# Mutating a nanobody against a Solanaceae SKP1-like protein

The starting design was a 118-residue nanobody (VHH), modelled with its CDR1 and CDR3 loops against an SKP1-like protein from Solanaceae. All structures and outcomes described here were computed, and none was confirmed by experiment.

Target sequence: MASTTEQKKMLILKSSNGDEFEIEESVAVQSITIKNMVEDDYTIIPLPNVDTQTLIKITEYMMKHAVEKTNTNEEEIETFDKEFVNGKSYRDLFELILAANYLDIKDLLDLLCQSIADRIKNKSANAVKKIFNITSDYSTEEEEEKIQVSERQSEGSQHFQSLSEIAR

Starting nanobody: EVQLVESGGGLVQPGGSLTLSCAASGFTFSLYSMAWYRQAPGKKRELVAGVDTSGGTEYMDSVKGRFTISRDNAKNSVYLQMNSLRAEDTAVYYCAARLSGLRTFNYWGQGTLVTVSS

Here is the predicted structure of the unmutated complex.
């Protein structure tokens, strides 16, 4: 049977707000969660835990990493990754961490967690608690989980154990 | 944080020319389709021209052959060259950006006024 390689395989991602994102399958399978749904023959993939603004940012990341892998220009990916996390608030980074964990995008999750770790590296435990309370609406349980992850990263491990605990 | 800033609007006689510019910041410009929309008083906003991430262009029928959209990814800018202007081209022109694959435009500029009058 002739291959369908002349046409890109497309998926529809649906955000929690109901917005639809048409994306190439080859790009979207950077998310293991999406890859598993594709393997189960889904072509419309609801993402009820990811709002539109967060999905825009995650899709931008996935598109850039798919394009640059084919171009083999690692300096452009490194510059993109630095700019992607630079200038984002702690609240933005935490929202992205939750979504990246839900979507199981390991490279993105590692990038986001490293950005947090770099920012809090020399801060006191009280300063870290204030950072995690910037919105004032976090529950005590959510606050403690985020502090525990930050402390583990301050201890120098490059392997992020329990990152799912941050994203829940 | 995201900004789209239009410039280049003004008053021009019928048959004249203008170049509109839109400077973008706060997002990865090369991953976005860019477009110009316009809205005349009392009318609905309408698509004038678009350029996708691969450089593909589209135009509304009434501007084909007169208007040219282009993008410069190095300058994070999109342009609309408007030639052979007519009175019906009078409108506020808006720059819009859409992440490739999203069905609606997610960022909009404030607009620049183009008046075509003798």
């Amino acid at each position: 049977m002739a291959s369908t390689t002349e046409q890109k395989k497309m998926l529809i991602l649906k955000s929690s707000n109901g917005d639809e994102f048409e994306i190439e399958e080859s790009v979207a399978v950077q998310s293991i969660t999406i890859k598993n749904m594709v393997e189960d023959d889904y072509t419309i993939i609801p993402l009820p835990n990811v709002d539109t603004q967060t999905l825009i940012k995650i899709t931008e990341y996935m598109m850039k990493h798919a394009v640059e892998k084919t171009n083999t220009n690692e300096e452009e990916i490194e510059t993109f990754d630095k700019e992607f996390v630079n200038g984002k608030s702690y609240r933005d980074l935490f929202e992205l961490i939750l979504a990246a964990n839900y979507l199981d995008i390991k490279d993105l999750l590692d990038l986001l967690c490293q950005s947090i770790a770099d920012r809090i590296k020399n801060k006191s435990a009280n300063a870290v608690k204030k950072i995690f309370n910037i919105t004032s609406d976090y529950s005590t349980e959510e606050e403690e989980e985020k502090i525990q992850v930050s402390e583990r990263q301050s201890e120098g491990s490059q392997h992020f154990q329990s990152l799912s605990e941050i994203a829940r | 944080e995201v900004q789209l800033v239009e410039s280049g609007g003004g008053l021009v006689q019928p048959g004249g020319s203008l170049t509109l510019s839109c400077a973008a910041s706060g997002f990865t410009f090369s991953l976005y389709s860019m477009a110009w929309y316009r809205q005349a008083p009392g009318k609905k906003r309408e698509l004038v021209a678009g350029v996708d991430t691969s450089g593909g262009t589209e135009y509304m029928d009434s501007v084909k052959g007169r208007f040219t959209i282009s993008r410069d990814n190095a300058k994070n800018s999109v342009y609309l060259q408007m030639n052979s202007l007519r009175a019906e081209d009078t409108a506020v022109y808006y720059c819009a950006a859409r992440l490739s694959g999203l069905r609606t435009f997610n960022y909009w500029g404030q607009g620049t006024l183009v008046t075509v009058s003798s």

Residues are numbered sequentially along each chain, without an antibody numbering scheme.

In CDR1, Thr28 hydrogen-bonded to the target's Glu60 and rested against its Phe80, while Leu31 lay on the target helix bearing Glu60 and Met63. In CDR3, Leu99 met Ile56, Thr59 and Met63 on that helix, Asn106 touched Ile56, and Leu102 spanned the target's Ile56 and Phe21. CDR3 also followed a target strand, where the binder's Gly101 made a backbone hydrogen bond with Glu22 and its Arg103 formed a salt bridge with Glu20.

Each trial introduced one mutation into the incumbent, the best design up to that point, and was judged against it.

## Trial 1: Phenylalanine in place of Leu31

The binder's Leu31 lay against the target's Glu60 and Met63. With phenylalanine there, predicted affinity improved, and the variant became the incumbent.

The ring kept both contacts and also reached the target's Lys64. Glutamate and lysine have nonpolar stretches beneath their charged tips, and a broad aromatic face probably covered these and the methionine better than leucine had.

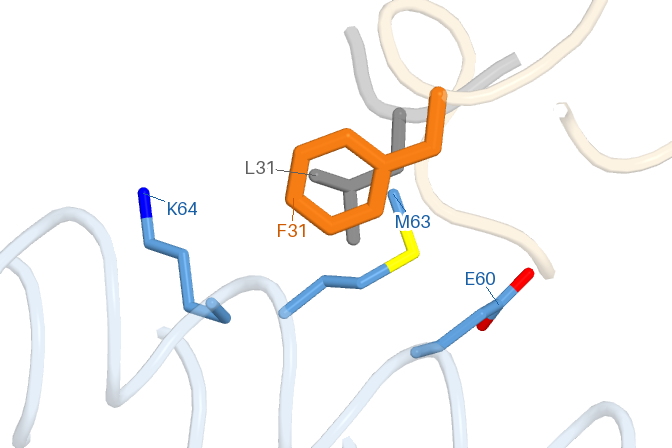
Phenylalanine (orange) in place of Leu31 (gray), with the target's Glu60, Met63 and Lys64 in blue. These views use one predicted model apiece and draw its polar contacts as dashes; a bond that most other predictions lack is treated as absent in the text.

## Trial 2: Phenylalanine in place of Tyr32

Tyr32, next along CDR1, leaned on the target's Glu60 and hydrogen-bonded to it. With phenylalanine, the binder was predicted to grip the target far better. This mutation joined Phe31 in the incumbent.

The hydrogen bond disappeared with the hydroxyl, but the ring now touched the target's Ile56 as well as Glu60. It may have been freed to settle onto the hydrophobic isoleucine. An interface hydrogen bond does not always repay the cost of taking its partners out of water.

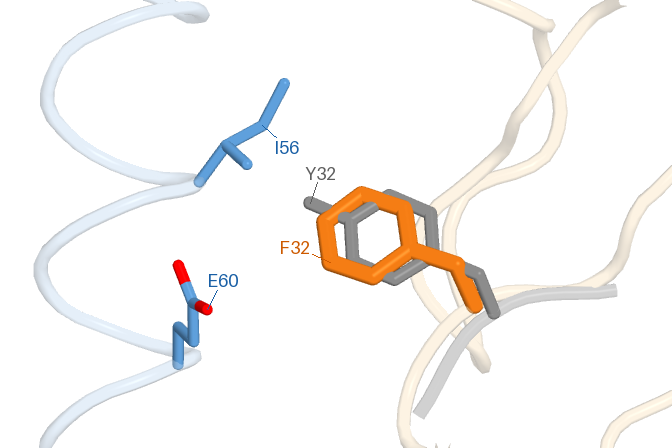
Phenylalanine in place of Tyr32, with the target's Ile56 and Glu60.

## Trial 3: Isoleucine in place of Asn106

Asn106 in CDR3 rested on the target's Ile56. Given isoleucine, the nanobody was expected to bind worse, so the incumbent stood.

The new side chain still met Ile56, but the salt bridge between the binder's Arg103 and the target's Glu20 was lost. A stiff, branched residue may have shifted the loop, at the expense of a contact several positions away.

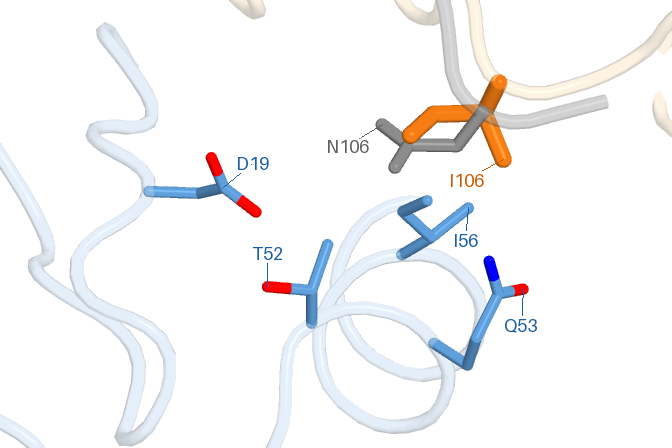
Isoleucine in place of Asn106, with the target's Asp19, Thr52, Gln53 and Ile56.

## Trial 4: Arginine in place of Thr28

Thr28 in CDR1 hydrogen-bonded to the target's Glu60 through both backbone and side chain. The arginine variant was predicted to be a far weaker binder than the incumbent and was dropped.

No reliable bound arrangement emerged, so contacts could not explain the loss. Arginine might seem a natural partner for Glu60, but its length, or its positive charge near the target's Lys64, may have been hard to accommodate.

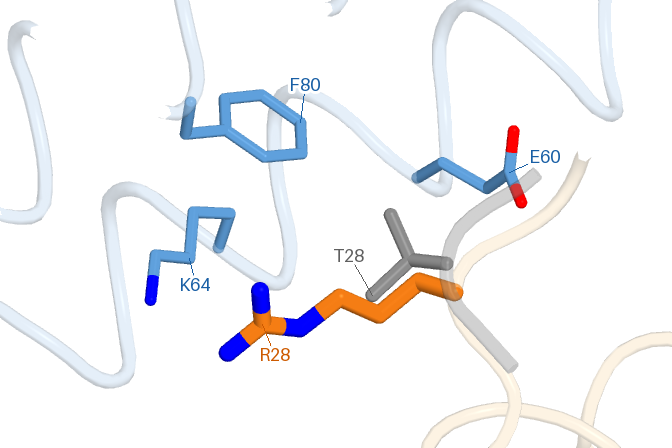
Arginine in place of Thr28, with the target's Glu60, Lys64 and Phe80.

## Trial 5: Alanine in place of Asn106

The incumbent still had Asn106 against the target's Ile56. Introducing alanine kept predicted affinity about the same, and asparagine was retained.

Alanine only grazed the target's Gln53 and Ile56, while the binder's Thr104 gained a hydrogen bond to the target's Asp19. Either the asparagine contact mattered little or the new bond made up for it. Both readings suggested that isoleucine's drawback had been its own shape more than the loss of the amide.

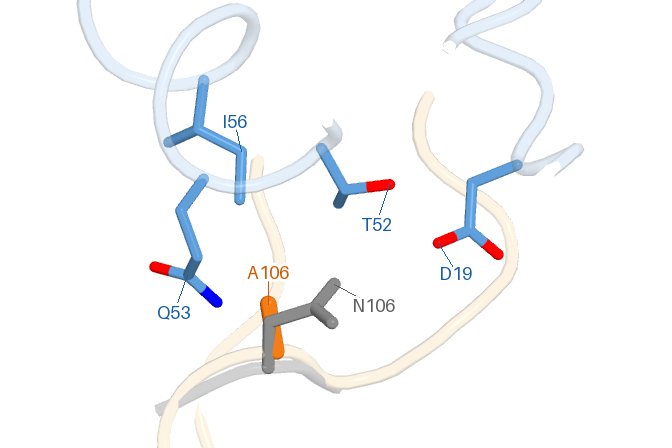
Alanine in place of Asn106, with the target's Asp19, Thr52, Gln53 and Ile56.

## Trial 6: Isoleucine in place of Thr28

The binder's Thr28 offered its hydroxyl and its backbone to the target's Glu60. With isoleucine in place, the target was predicted to be engaged about as well as by the incumbent, which stayed.

The backbone bond survived, and the side chain lay against the target's Glu60, Lys64 and Phe80. The binder's Thr104 again bonded to the target's Asp19. These gains plausibly offset the missing hydroxyl.

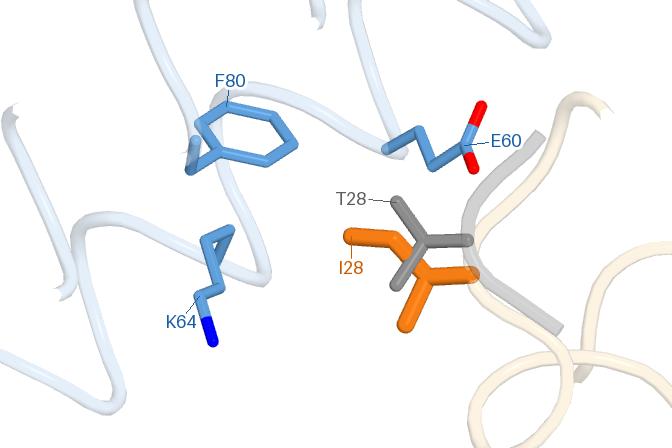
Isoleucine in place of Thr28, with the target's Glu60, Lys64 and Phe80.

## Trial 7: Methionine in place of Gly101

Gly101 in CDR3 paired backbone to backbone with the target's Glu22. On the change to methionine, computed affinity worsened sharply, and glycine was kept.

The backbone bond persisted, and methionine added contacts with the target's Glu22, Ile23 and Met63, so the contacts alone did not explain the decline. Glycine fits tight spaces and adopts backbone angles that other residues resist, and a side chain here may have strained the loop.

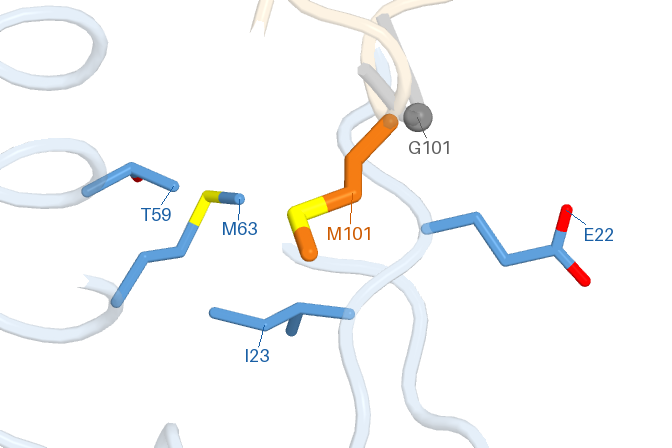
Methionine in place of Gly101, with the target's Glu22, Ile23, Thr59 and Met63.

## Trial 8: Histidine in place of Thr28

This mutation put a polar ring where the binder's Thr28 had hydrogen-bonded to the target's Glu60. With histidine, the modelled grip was about the same, and the incumbent was unchanged.

Histidine preserved the backbone bond to Glu60 and leaned on the target's Phe80. As with isoleucine, threonine's side-chain bond appeared replaceable when the backbone stayed in position.

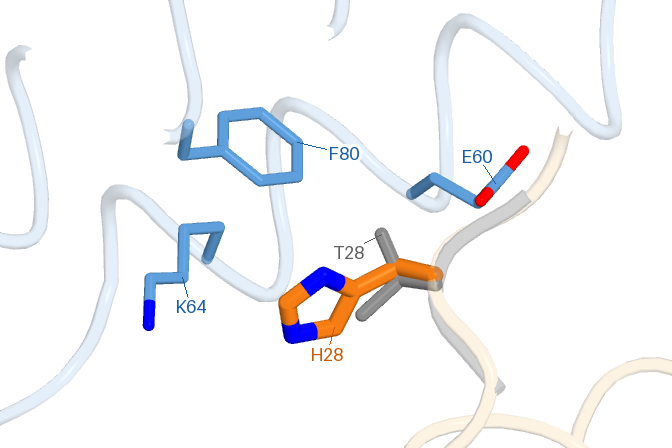
Histidine in place of Thr28, with the target's Glu60, Lys64 and Phe80.

## Trial 9: Tyrosine in place of Ser33

Ser33 in CDR1 had no lasting contact with the target. Given tyrosine, the nanobody was expected to bind worse, and the mutation was set aside.

Tyrosine found no consistent partner either, and the neighboring Phe32 lost its contact with the target's Ile56. The added bulk probably rearranged CDR1, affecting the interface indirectly.

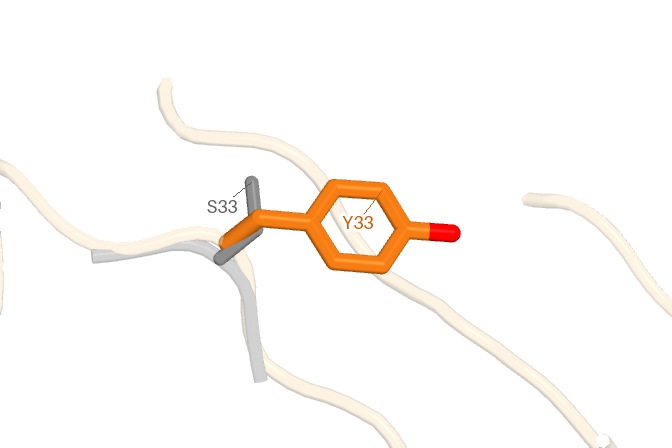
Tyrosine in place of Ser33, with no target residue near enough to be drawn.

## Trial 10: Lysine in place of Gly101

The binder's Gly101 met the acidic Glu22 of the target through the backbone alone. The lysine variant was computed to be a much weaker binder than the incumbent and was discarded.

Lysine lay against Glu22, but it formed no salt bridge and the backbone hydrogen bond was gone. Together with the methionine result, this suggested that the loop could not comfortably carry a long side chain here, charged or neutral.

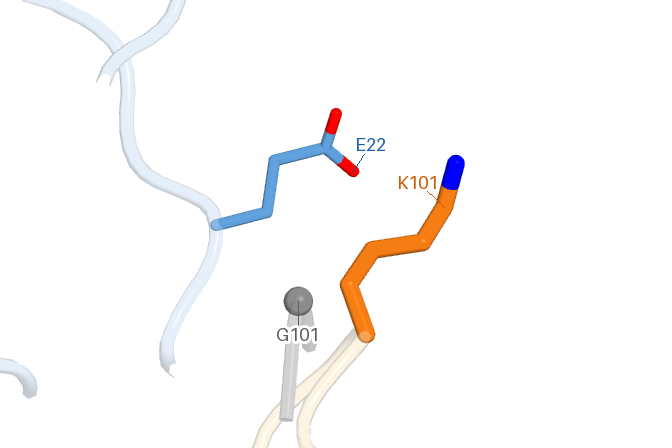
Lysine in place of Gly101, with the target's Glu22.

## Trial 11: Asparagine in place of Phe32

The incumbent's Phe32 covered the target's Ile56 and Glu60. Introducing asparagine greatly lowered predicted affinity, so phenylalanine remained.

Asparagine made no persistent contact with the target. It was probably too short and too polar to stand in for a ring on Ile56, consistent with the earlier gain from removing tyrosine's hydroxyl.

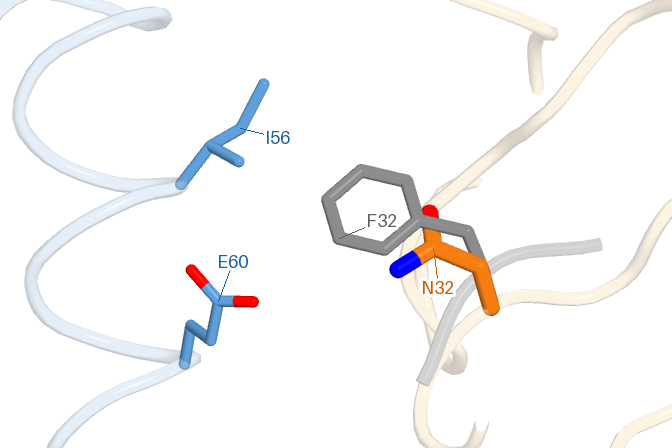
Asparagine in place of Phe32, with the target's Ile56 and Glu60.

## Trial 12: Aspartate in place of Phe31

The incumbent's Phe31 lay across the target's Glu60, Met63 and Lys64. With aspartate in place, predicted engagement of the target was far worse, and the incumbent held.

The complex could not be modelled with confidence. A likely reason was that aspartate removed the nonpolar surface and brought a negative charge near Glu60, outweighing any attraction to Lys64.

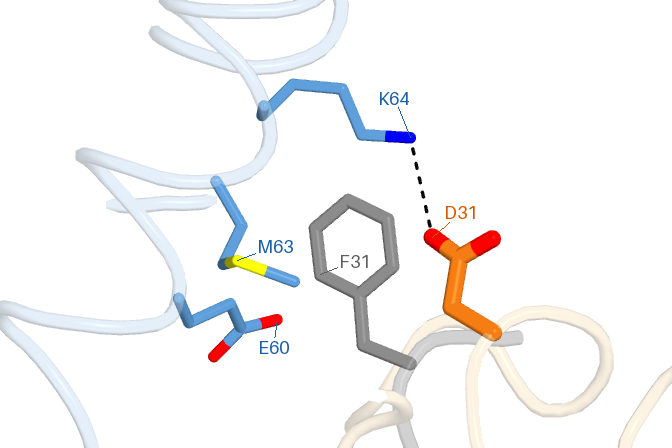
Aspartate in place of Phe31, with the target's Glu60, Met63 and Lys64.

## Trial 13: Valine in place of Thr104

Thr104 in CDR3 only brushed the target's Asp19. With the similarly shaped valine, predicted affinity worsened, and threonine was kept.

Valine touched Asp19 just as lightly, so the contacts gave no explanation. Threonine had hydrogen-bonded to that aspartate in other variants, hinting that a hydroxyl suited this spot better than a methyl group.

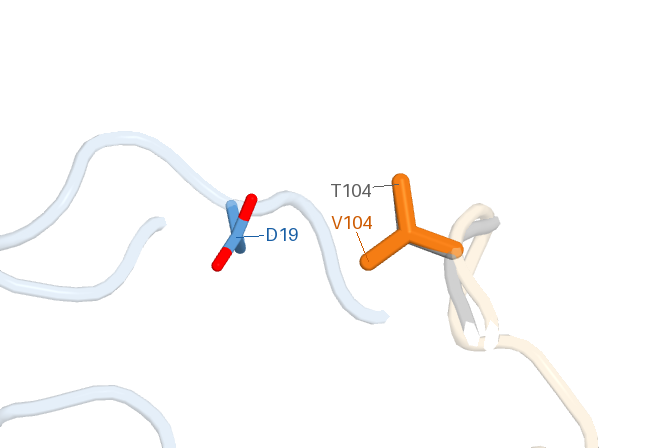
Valine in place of Thr104, with the target's Asp19.

## Trial 14: Tyrosine in place of Phe27

Phe27 in CDR1 made glancing contact with the target's Glu60. With tyrosine, the binder was predicted to grip about equally well, and the mutation was not carried forward.

The contact with Glu60 stayed marginal. The added hydroxyl apparently neither found a partner on the target nor got in the way.

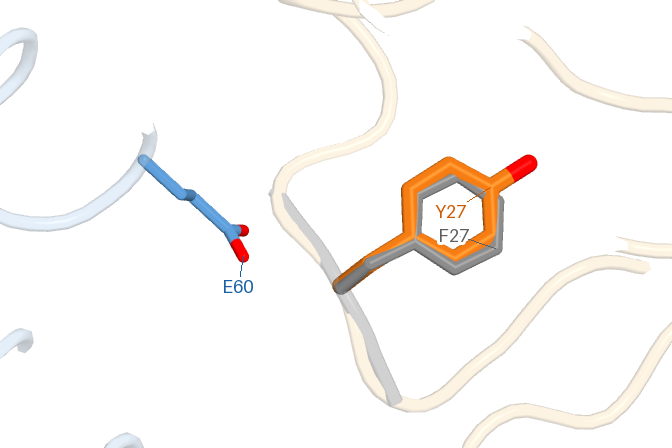
Tyrosine in place of Phe27, with the target's Glu60.

## Trial 15: Valine in place of Phe31

The ring of the binder's Phe31 spanned the target's Glu60, Met63 and Lys64. Given valine, the nanobody was expected to bind far worse, and Phe31 stayed.

No dependable binding geometry was found. Valine is hydrophobic but shorter than both leucine and phenylalanine, so this position seemed to need reach as well as nonpolar character.

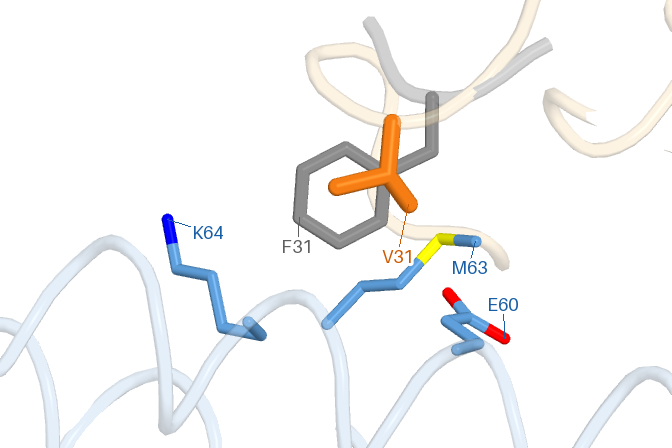
Valine in place of Phe31, with the target's Glu60, Met63 and Lys64.

## The resulting design

The best design came from trial 2 and carried phenylalanine in place of both Leu31 and Tyr32. It was predicted to bind far better than the starting nanobody.

Final sequence: EVQLVESGGGLVQPGGSLTLSCAASGFTFSFFSMAWYRQAPGKKRELVAGVDTSGGTEYMDSVKGRFTISRDNAKNSVYLQMNSLRAEDTAVYYCAARLSGLRTFNYWGQGTLVTVSS

Its interface was modelled with confidence. Both new rings lay on the target helix, and CDR3 kept its links to the strand. The binder's Leu99 now rested on the target's Phe21 and Thr59, and the framework residue Glu1 made a backbone hydrogen bond with the target's Gly87.

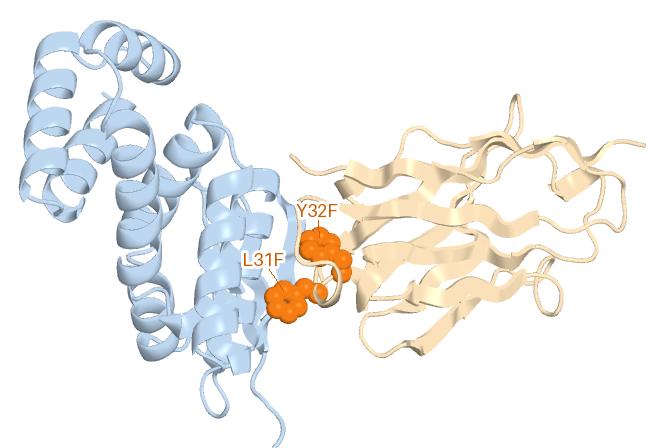
The whole final complex, with the target pale blue, the binder pale orange and the changed side chains, Phe31 and Phe32, as orange spheres.

## What this target wants from a binder

The predictions favored large, nonpolar aromatic side chains at binder positions 31 and 32, covering the target's Ile56, Glu60, Met63 and Lys64. They also favored glycine at 101, paired with the backbone of the target's Glu22. Position 28 accepted threonine, isoleucine or histidine, all of which kept the backbone bond to Glu60. The binder's Leu99 and Leu102 supplied hydrophobic contact and its Arg103 a salt bridge, although no alternatives were tested there.

The predictions argued most strongly against short or polar residues at binder positions 31 and 32, long side chains at 101, and arginine at 28. They also preferred a small serine to tyrosine at 33, a polar threonine to valine at 104, and asparagine or alanine to a branched isoleucine at 106.